# Editing a nanobody against a BIG2 domain-containing protein

The surface this nanobody covers is made mostly of loops, where prolines and leucines lie among charged side chains. It belongs to a BIG2 domain-containing protein from an unclassified Gemmatimonadota bacterium, and the sequence shown may be just one domain of that protein.

Target sequence: MTSRISVWLGALIPALVAVGCNPNTTVGLGRATTMLIDPAAVKLSAGDSSKMTVQILDEAGRPLLATAQATSTVPKVASVGPDPSASPDPRITGFRVRALSAGTSYIRITGLGLSDSVKVLVP

Starting nanobody: EVQLAESGGGLVEPGGSLRLSCAASGRTSRISAMGWGRQAPGKQRELVATITRGGSTNYVDSVKGRFTISRDNAKNTVYLQMNSLKPEDTAVYYCNAFSRISGGYLEESWGQGTQVTVSS

Every structure and outcome here is a computed prediction, not a laboratory measurement. Residues are numbered sequentially along each chain, without an antibody numbering scheme, and belong to the binder unless marked as the target's.

The binder's CDR3 lies against target residues 29–30, 58, 62–65 and 90–91. CDR2 and the nearby framework meet target residues 87–89, and framework D61 forms a salt bridge with target K51. Each variant is built from and compared with the best design so far, called the template.

## F98->V

F98, in CDR3, packs against target P90. What happens when valine replaces its ring?

Predicted binding is sharply reduced, and the variant has no reliable placement on the target. Aromatic rings stack well against proline, and valine is probably too short to fill the same space.

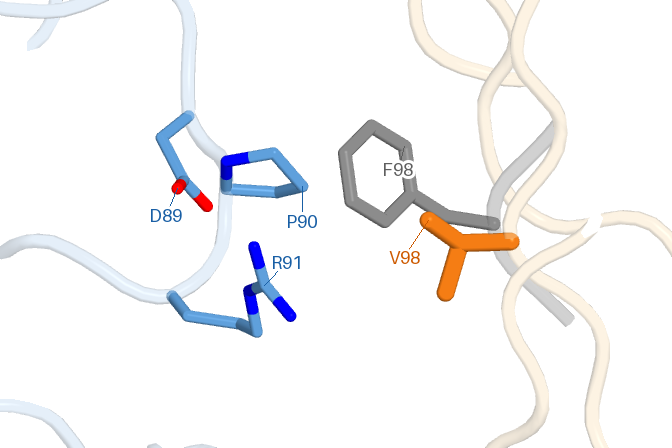
F98->V overlaid on the template's pose near target D89, P90 and R91, with the old side chain gray, the new one orange and target residues blue. These views use one predicted model apiece and draw its polar contacts as dashes; the discussion ignores those that don't recur across predictions.

## R30->A

R30, in CDR1, makes no consistent contact with the target. How does alanine fare here?

The variant underperforms badly in silico and finds no dependable pose. Contacts do not explain this, though the arginine might support the binder's own loops.

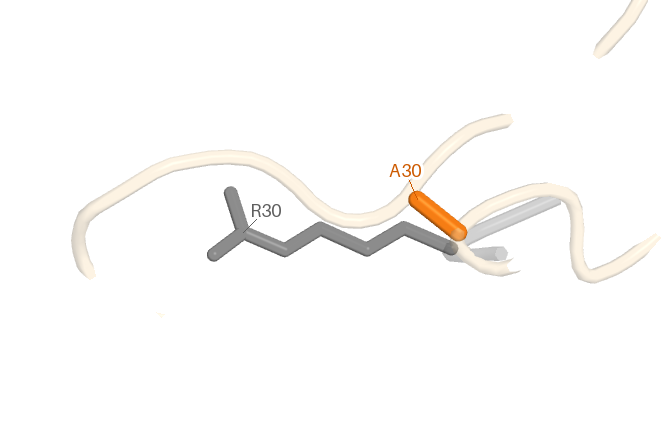
R30->A overlaid on the template's pose, with no target residue near enough to draw.

## R100->V

R100 sits in CDR3 without a lasting target contact. What does a small, uncharged valine do in its place?

Predicted binding falls steeply, leaving no trustworthy complex to inspect. No lost contact accounts for the drop, so any role for R100, perhaps in shaping CDR3, is a guess.

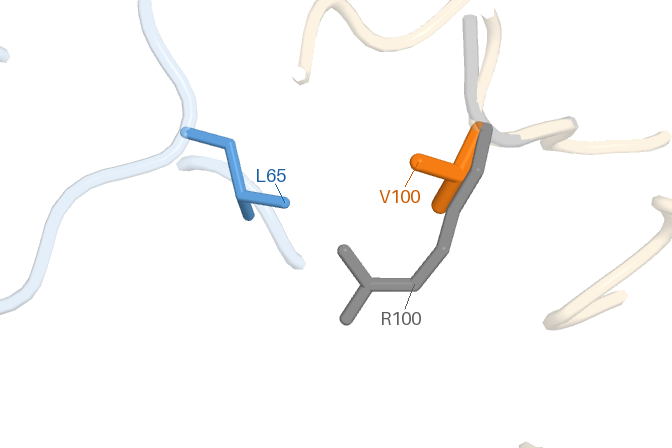
R100->V overlaid on the template's pose near target L65.

## S102->T

S102, also in CDR3, has no regular partner on the target. Does adding a methyl group matter?

Predicted binding is essentially unchanged. T102 grazes target T26 and V27, apparently too lightly to help or hinder. The starting design remains the template.

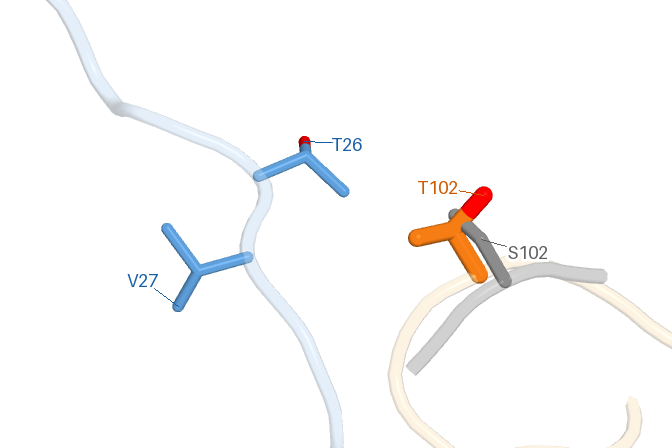
S102->T beside target T26 and V27.

## G104->E/Y105->R/E108->T

In CDR3, G104 makes a backbone-to-backbone hydrogen bond with target L65. Y105 packs against target L29, G30, D58, R62 and L64, and hydrogen-bonds to target D58 and the target G30 backbone. E108 lies against target R91 in a salt bridge. What follows from editing all three?

This variant does far worse in silico, with no convincing pose. It gives up a flexible glycine, a well-packed ring and a charge pair at once. Any of these could matter, and their effects cannot be separated.

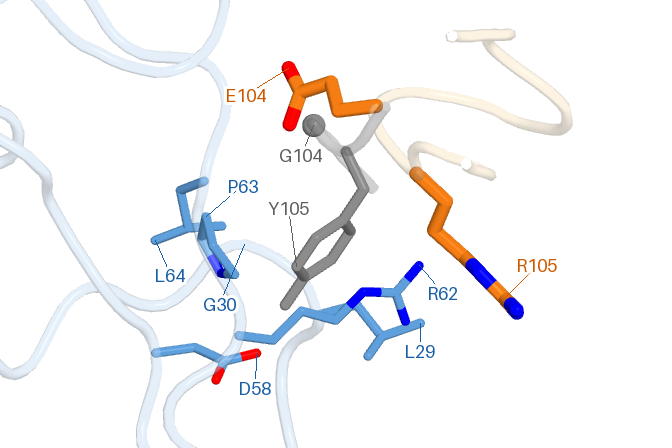
Y105->R and G104->E overlaid on the template's pose near target L29, G30, D58, R62, P63 and L64.

## Y59->Q/F98->G/R100->W

Y59, in CDR2, only brushes target S85 and P88. F98 rests on target P90, while R100 has no steady partner. How does this combination compare?

Predicted binding is greatly reduced, and the binder cannot be placed with confidence. Removing the F98 ring is a plausible cause, given the valine result, but the other two edits may contribute.

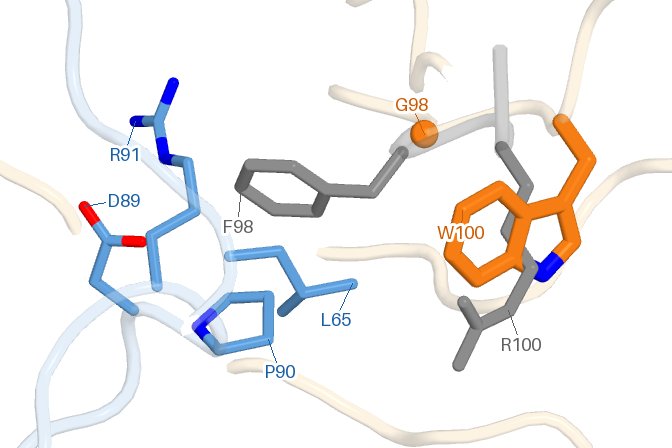
F98->G and R100->W overlaid on the template's pose near target L65, D89, P90 and R91.

## N58->F/Y59->F/R100->K

N58, in CDR2, packs against target S87 and P88. Y59 lightly touches target S85 and P88, and R100 holds no consistent contact. What do two phenylalanines and a lysine bring?

They underperform the template by a wide margin in silico, and no reliable pose emerges. F58 might crowd the target loop, or lysine might not substitute for arginine despite sharing its charge. This variant cannot tell us which edit is responsible.

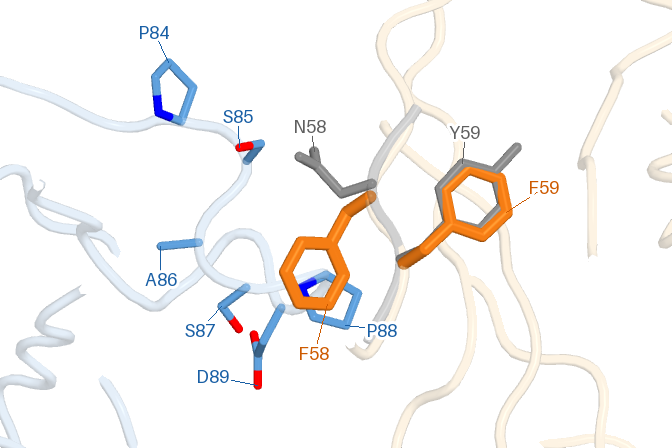
N58->F and Y59->F overlaid on the template's pose beside target residues P84 through D89.

## Y59->W/F98->G/Y105->E

Y59 skims target S85 and P88, F98 covers target P90, and Y105 sits among target L29, G30, D58, R62 and L64. What if all three aromatic residues change?

A large loss of predicted binding follows, with no credible pose. Two packing rings are gone, and E105 would put a negative charge near target D58. These are likely liabilities, though neither is isolated here.

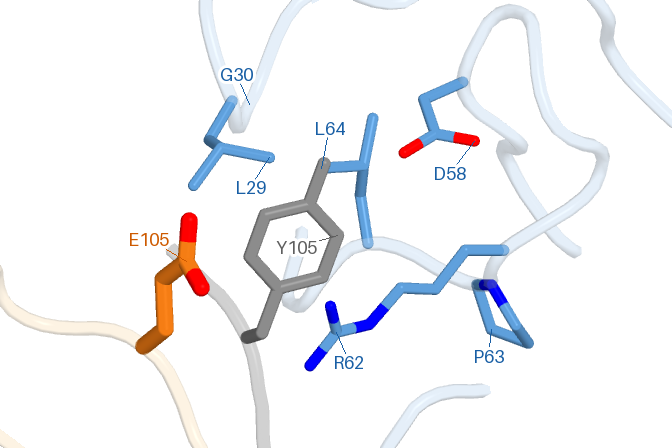
Y105->E overlaid on the template's pose near target L29, G30, D58, R62, P63 and L64.

## Y59->F

Y59 has only glancing contact with target S85 and P88. What is the effect of removing just its hydroxyl?

Predicted binding is improved, and this variant becomes the template. F59 touches the same residues just as lightly, but framework K64 gains a hydrogen bond to the backbone of target S85. The benefit may therefore be indirect, arising from a small adjustment against that loop.

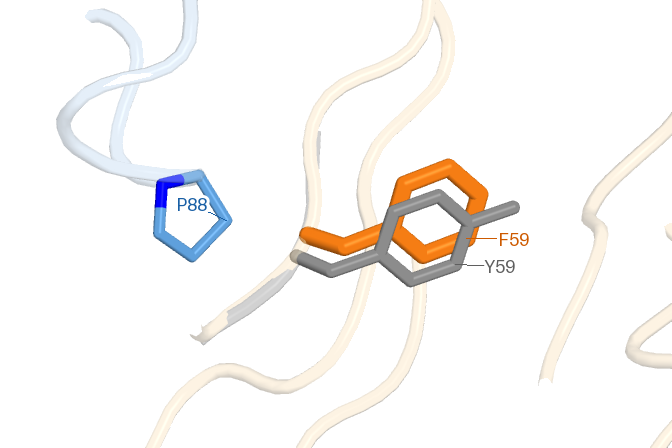
Y59->F beside target P88.

## N58->H/Y105->H/E108->R

In this template, N58 hydrogen-bonds to the target S85 backbone and packs on target P88. Y105 packs against target G30, D58 and R62 through L64, with a hydrogen bond to target D58. E108 pairs with target R91. How do two histidines and an arginine perform?

The variant underperforms severely in silico, and its placement is uncertain. R108 would face another positive charge in target R91, and H105 may not reach target D58. With three simultaneous edits, both explanations remain tentative.

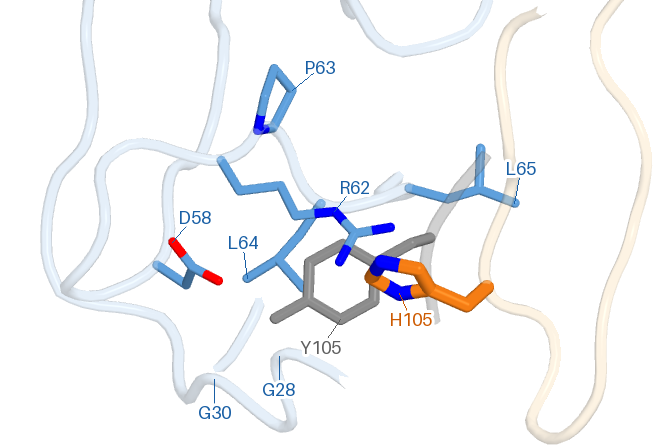
Y105->H overlaid on the template's pose near target G28, G30, D58 and R62 through L65.

## E108->M

E108 both packs against target R91 and forms a salt bridge with it. What happens with methionine, which is similarly long but neutral?

Predicted binding is much reduced. The binder adopts a different pose, with M108 against target P63. This single edit suggests that the charge pair helps fix the binder's orientation, a job that length alone cannot do.

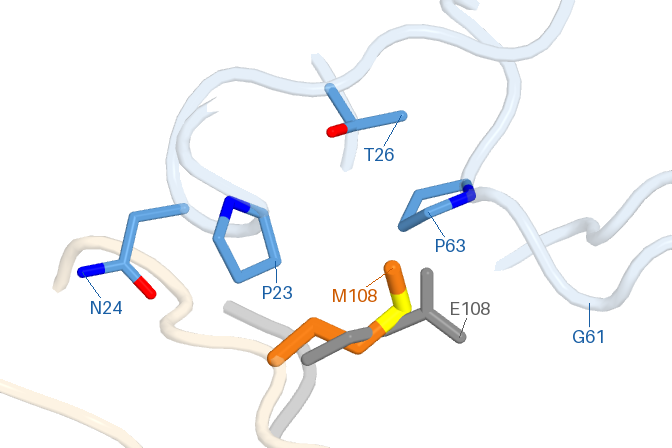
E108->M with the old binder overlaid on the new pose, near target P23, N24, T26, G61 and P63.

## N58->P

N58 offers a hydrogen bond to the target S85 backbone and leans on target P88. How does proline compare?

It outperforms asparagine in silico, so the template now carries P58 and F59. The hydrogen bond is gone, but P58 packs against target S85, S87 and P88. Its compact ring probably fits this proline-rich loop well, and may also stiffen the end of CDR2.

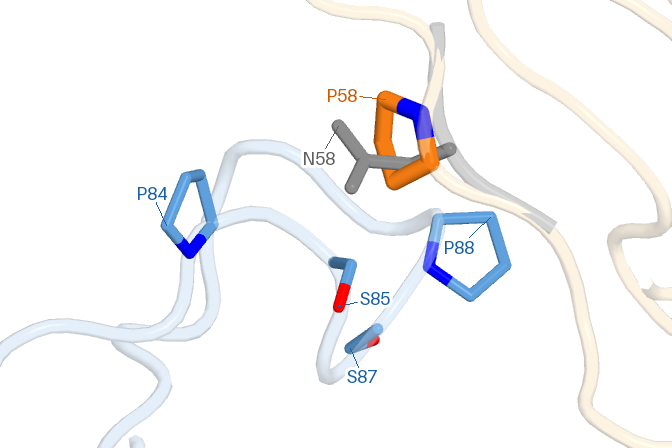
N58->P beside target P84, S85, S87 and P88.

## R30->A with P58 and F59

R30 still has no stable contact with the target. How does alanine fare in the current template?

Predicted binding again drops heavily. A30 makes no steady contact either, so the interface offers no explanation. Seeing the loss in two templates strengthens the case for an indirect role for R30.

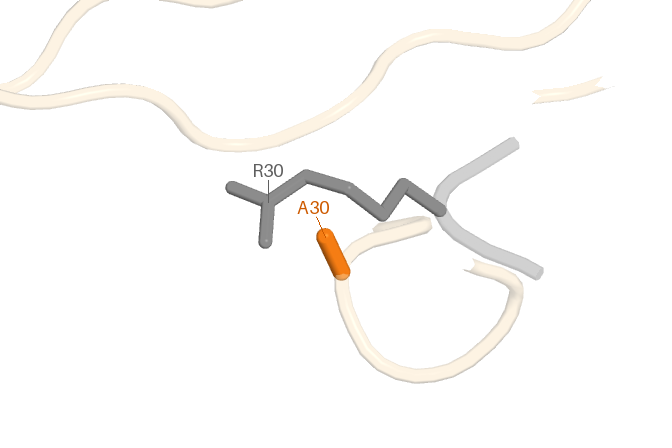
R30->A, with no target residue close enough to show.

## F98->L

F98 lies against target P90. What does leucine, larger than valine but not aromatic, do here?

The variant falls far behind the template in silico. L98 only grazes target L65 and P90, and the pose shifts. T50 moves from target P88 to target P90, and P58 loses its packing on target S85 and S87. F59 now packs on target S85, and V60 on target P88. Together with the valine result, this suggests that the size and flat face of phenylalanine keep the binder aligned.

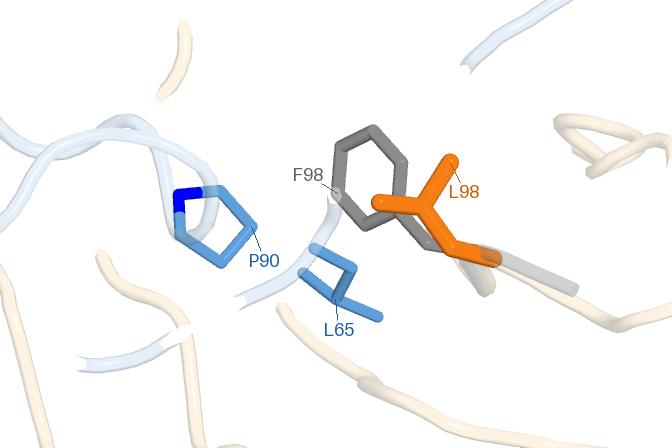
F98->L with the old binder overlaid on the new pose, near target L65 and P90.

## G103->E

G103, in CDR3, lightly touches target G30 and L64 in this template. What does adding an acidic side chain do?

Predicted binding stays about level. E103 packs against target L29, while Y105 loses its packing on target G30. The gain and loss may cancel, and the edit is not carried forward.

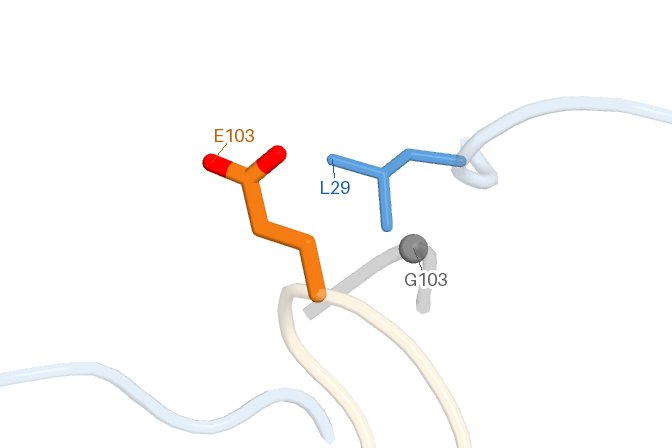
G103->E beside target L29.

## F59->Y/S102->T/G103->E

F59 brushes target S85 and P88, S102 has no steady contact, and G103 skims target G30 and L64. What results from editing them together?

The combination outperforms the template in silico and replaces it. Y59 keeps the same light contacts, T102 has no lasting partner, and E103 just reaches target L29. Y105 again loses its packing on target G30.

These contacts do not explain the gain. T102 and E103 each made little difference alone, and phenylalanine beat tyrosine at position 59 in an earlier template. The effects seem to depend on context, so no single edit earns the credit.

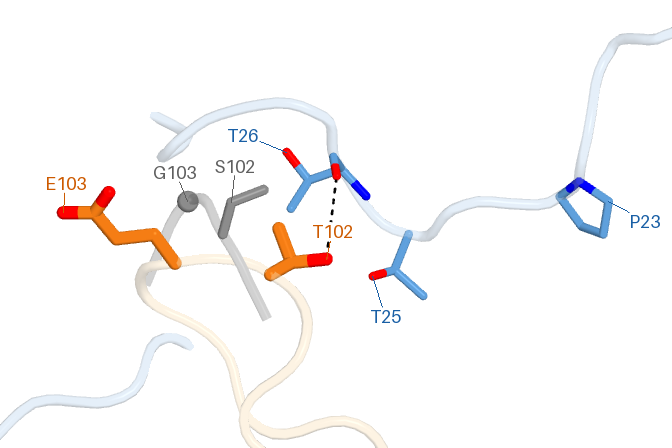
G103->E and S102->T near target P23, T25 and T26.

## The resulting design

The best design overall carries N58->P/S102->T/G103->E, with position 59 back to tyrosine. It far outperforms the starting nanobody in silico, although its predicted interface is only moderately confident.

Final nanobody: EVQLAESGGGLVEPGGSLRLSCAASGRTSRISAMGWGRQAPGKQRELVATITRGGSTPYVDSVKGRFTISRDNAKNTVYLQMNSLKPEDTAVYYCNAFSRITEGYLEESWGQGTQVTVSS

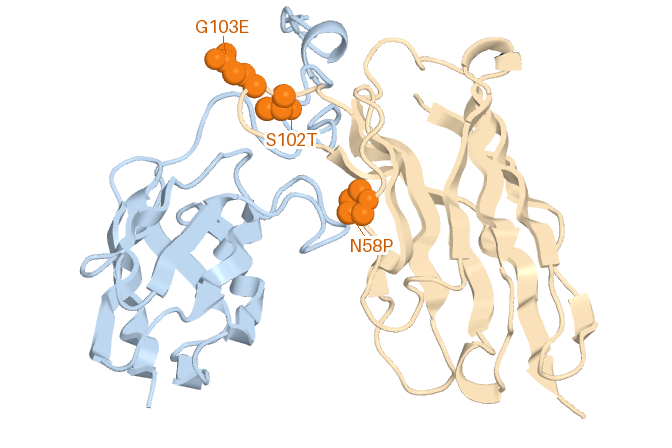
The whole final complex, with the target pale blue, the binder pale orange and side chains that differ from the start as orange spheres.

## What this target wants from a binder

Along the target loop from S85 to R91, the predictions favor compact proline at binder position 58, phenylalanine at 98 against target P90, and glutamate at 108 opposite target R91. Single edits support each choice.

They also favor keeping G104, whose backbone pairs with target L65, and Y105, which combines broad packing with hydrogen bonds to target D58, R62 and the target G30 backbone. This evidence is weaker, since both were edited only in combinations.

Other modelled contacts were never tested by an edit. Hydrophobic L47 covers target P88 and D89, and L106 covers target L65, P90 and R91. T50 and K64 hydrogen-bond to the target backbone at P88 and S85 respectively, and acidic D61 pairs with target K51.

The predictions leave some freedom for tyrosine or phenylalanine at 59, serine or threonine at 102, and glycine or glutamate at 103, depending on context. They argue against smaller aliphatic residues at 98, against removing the charge at 108, and against replacing R30 or R100, even though neither arginine steadily touches the target.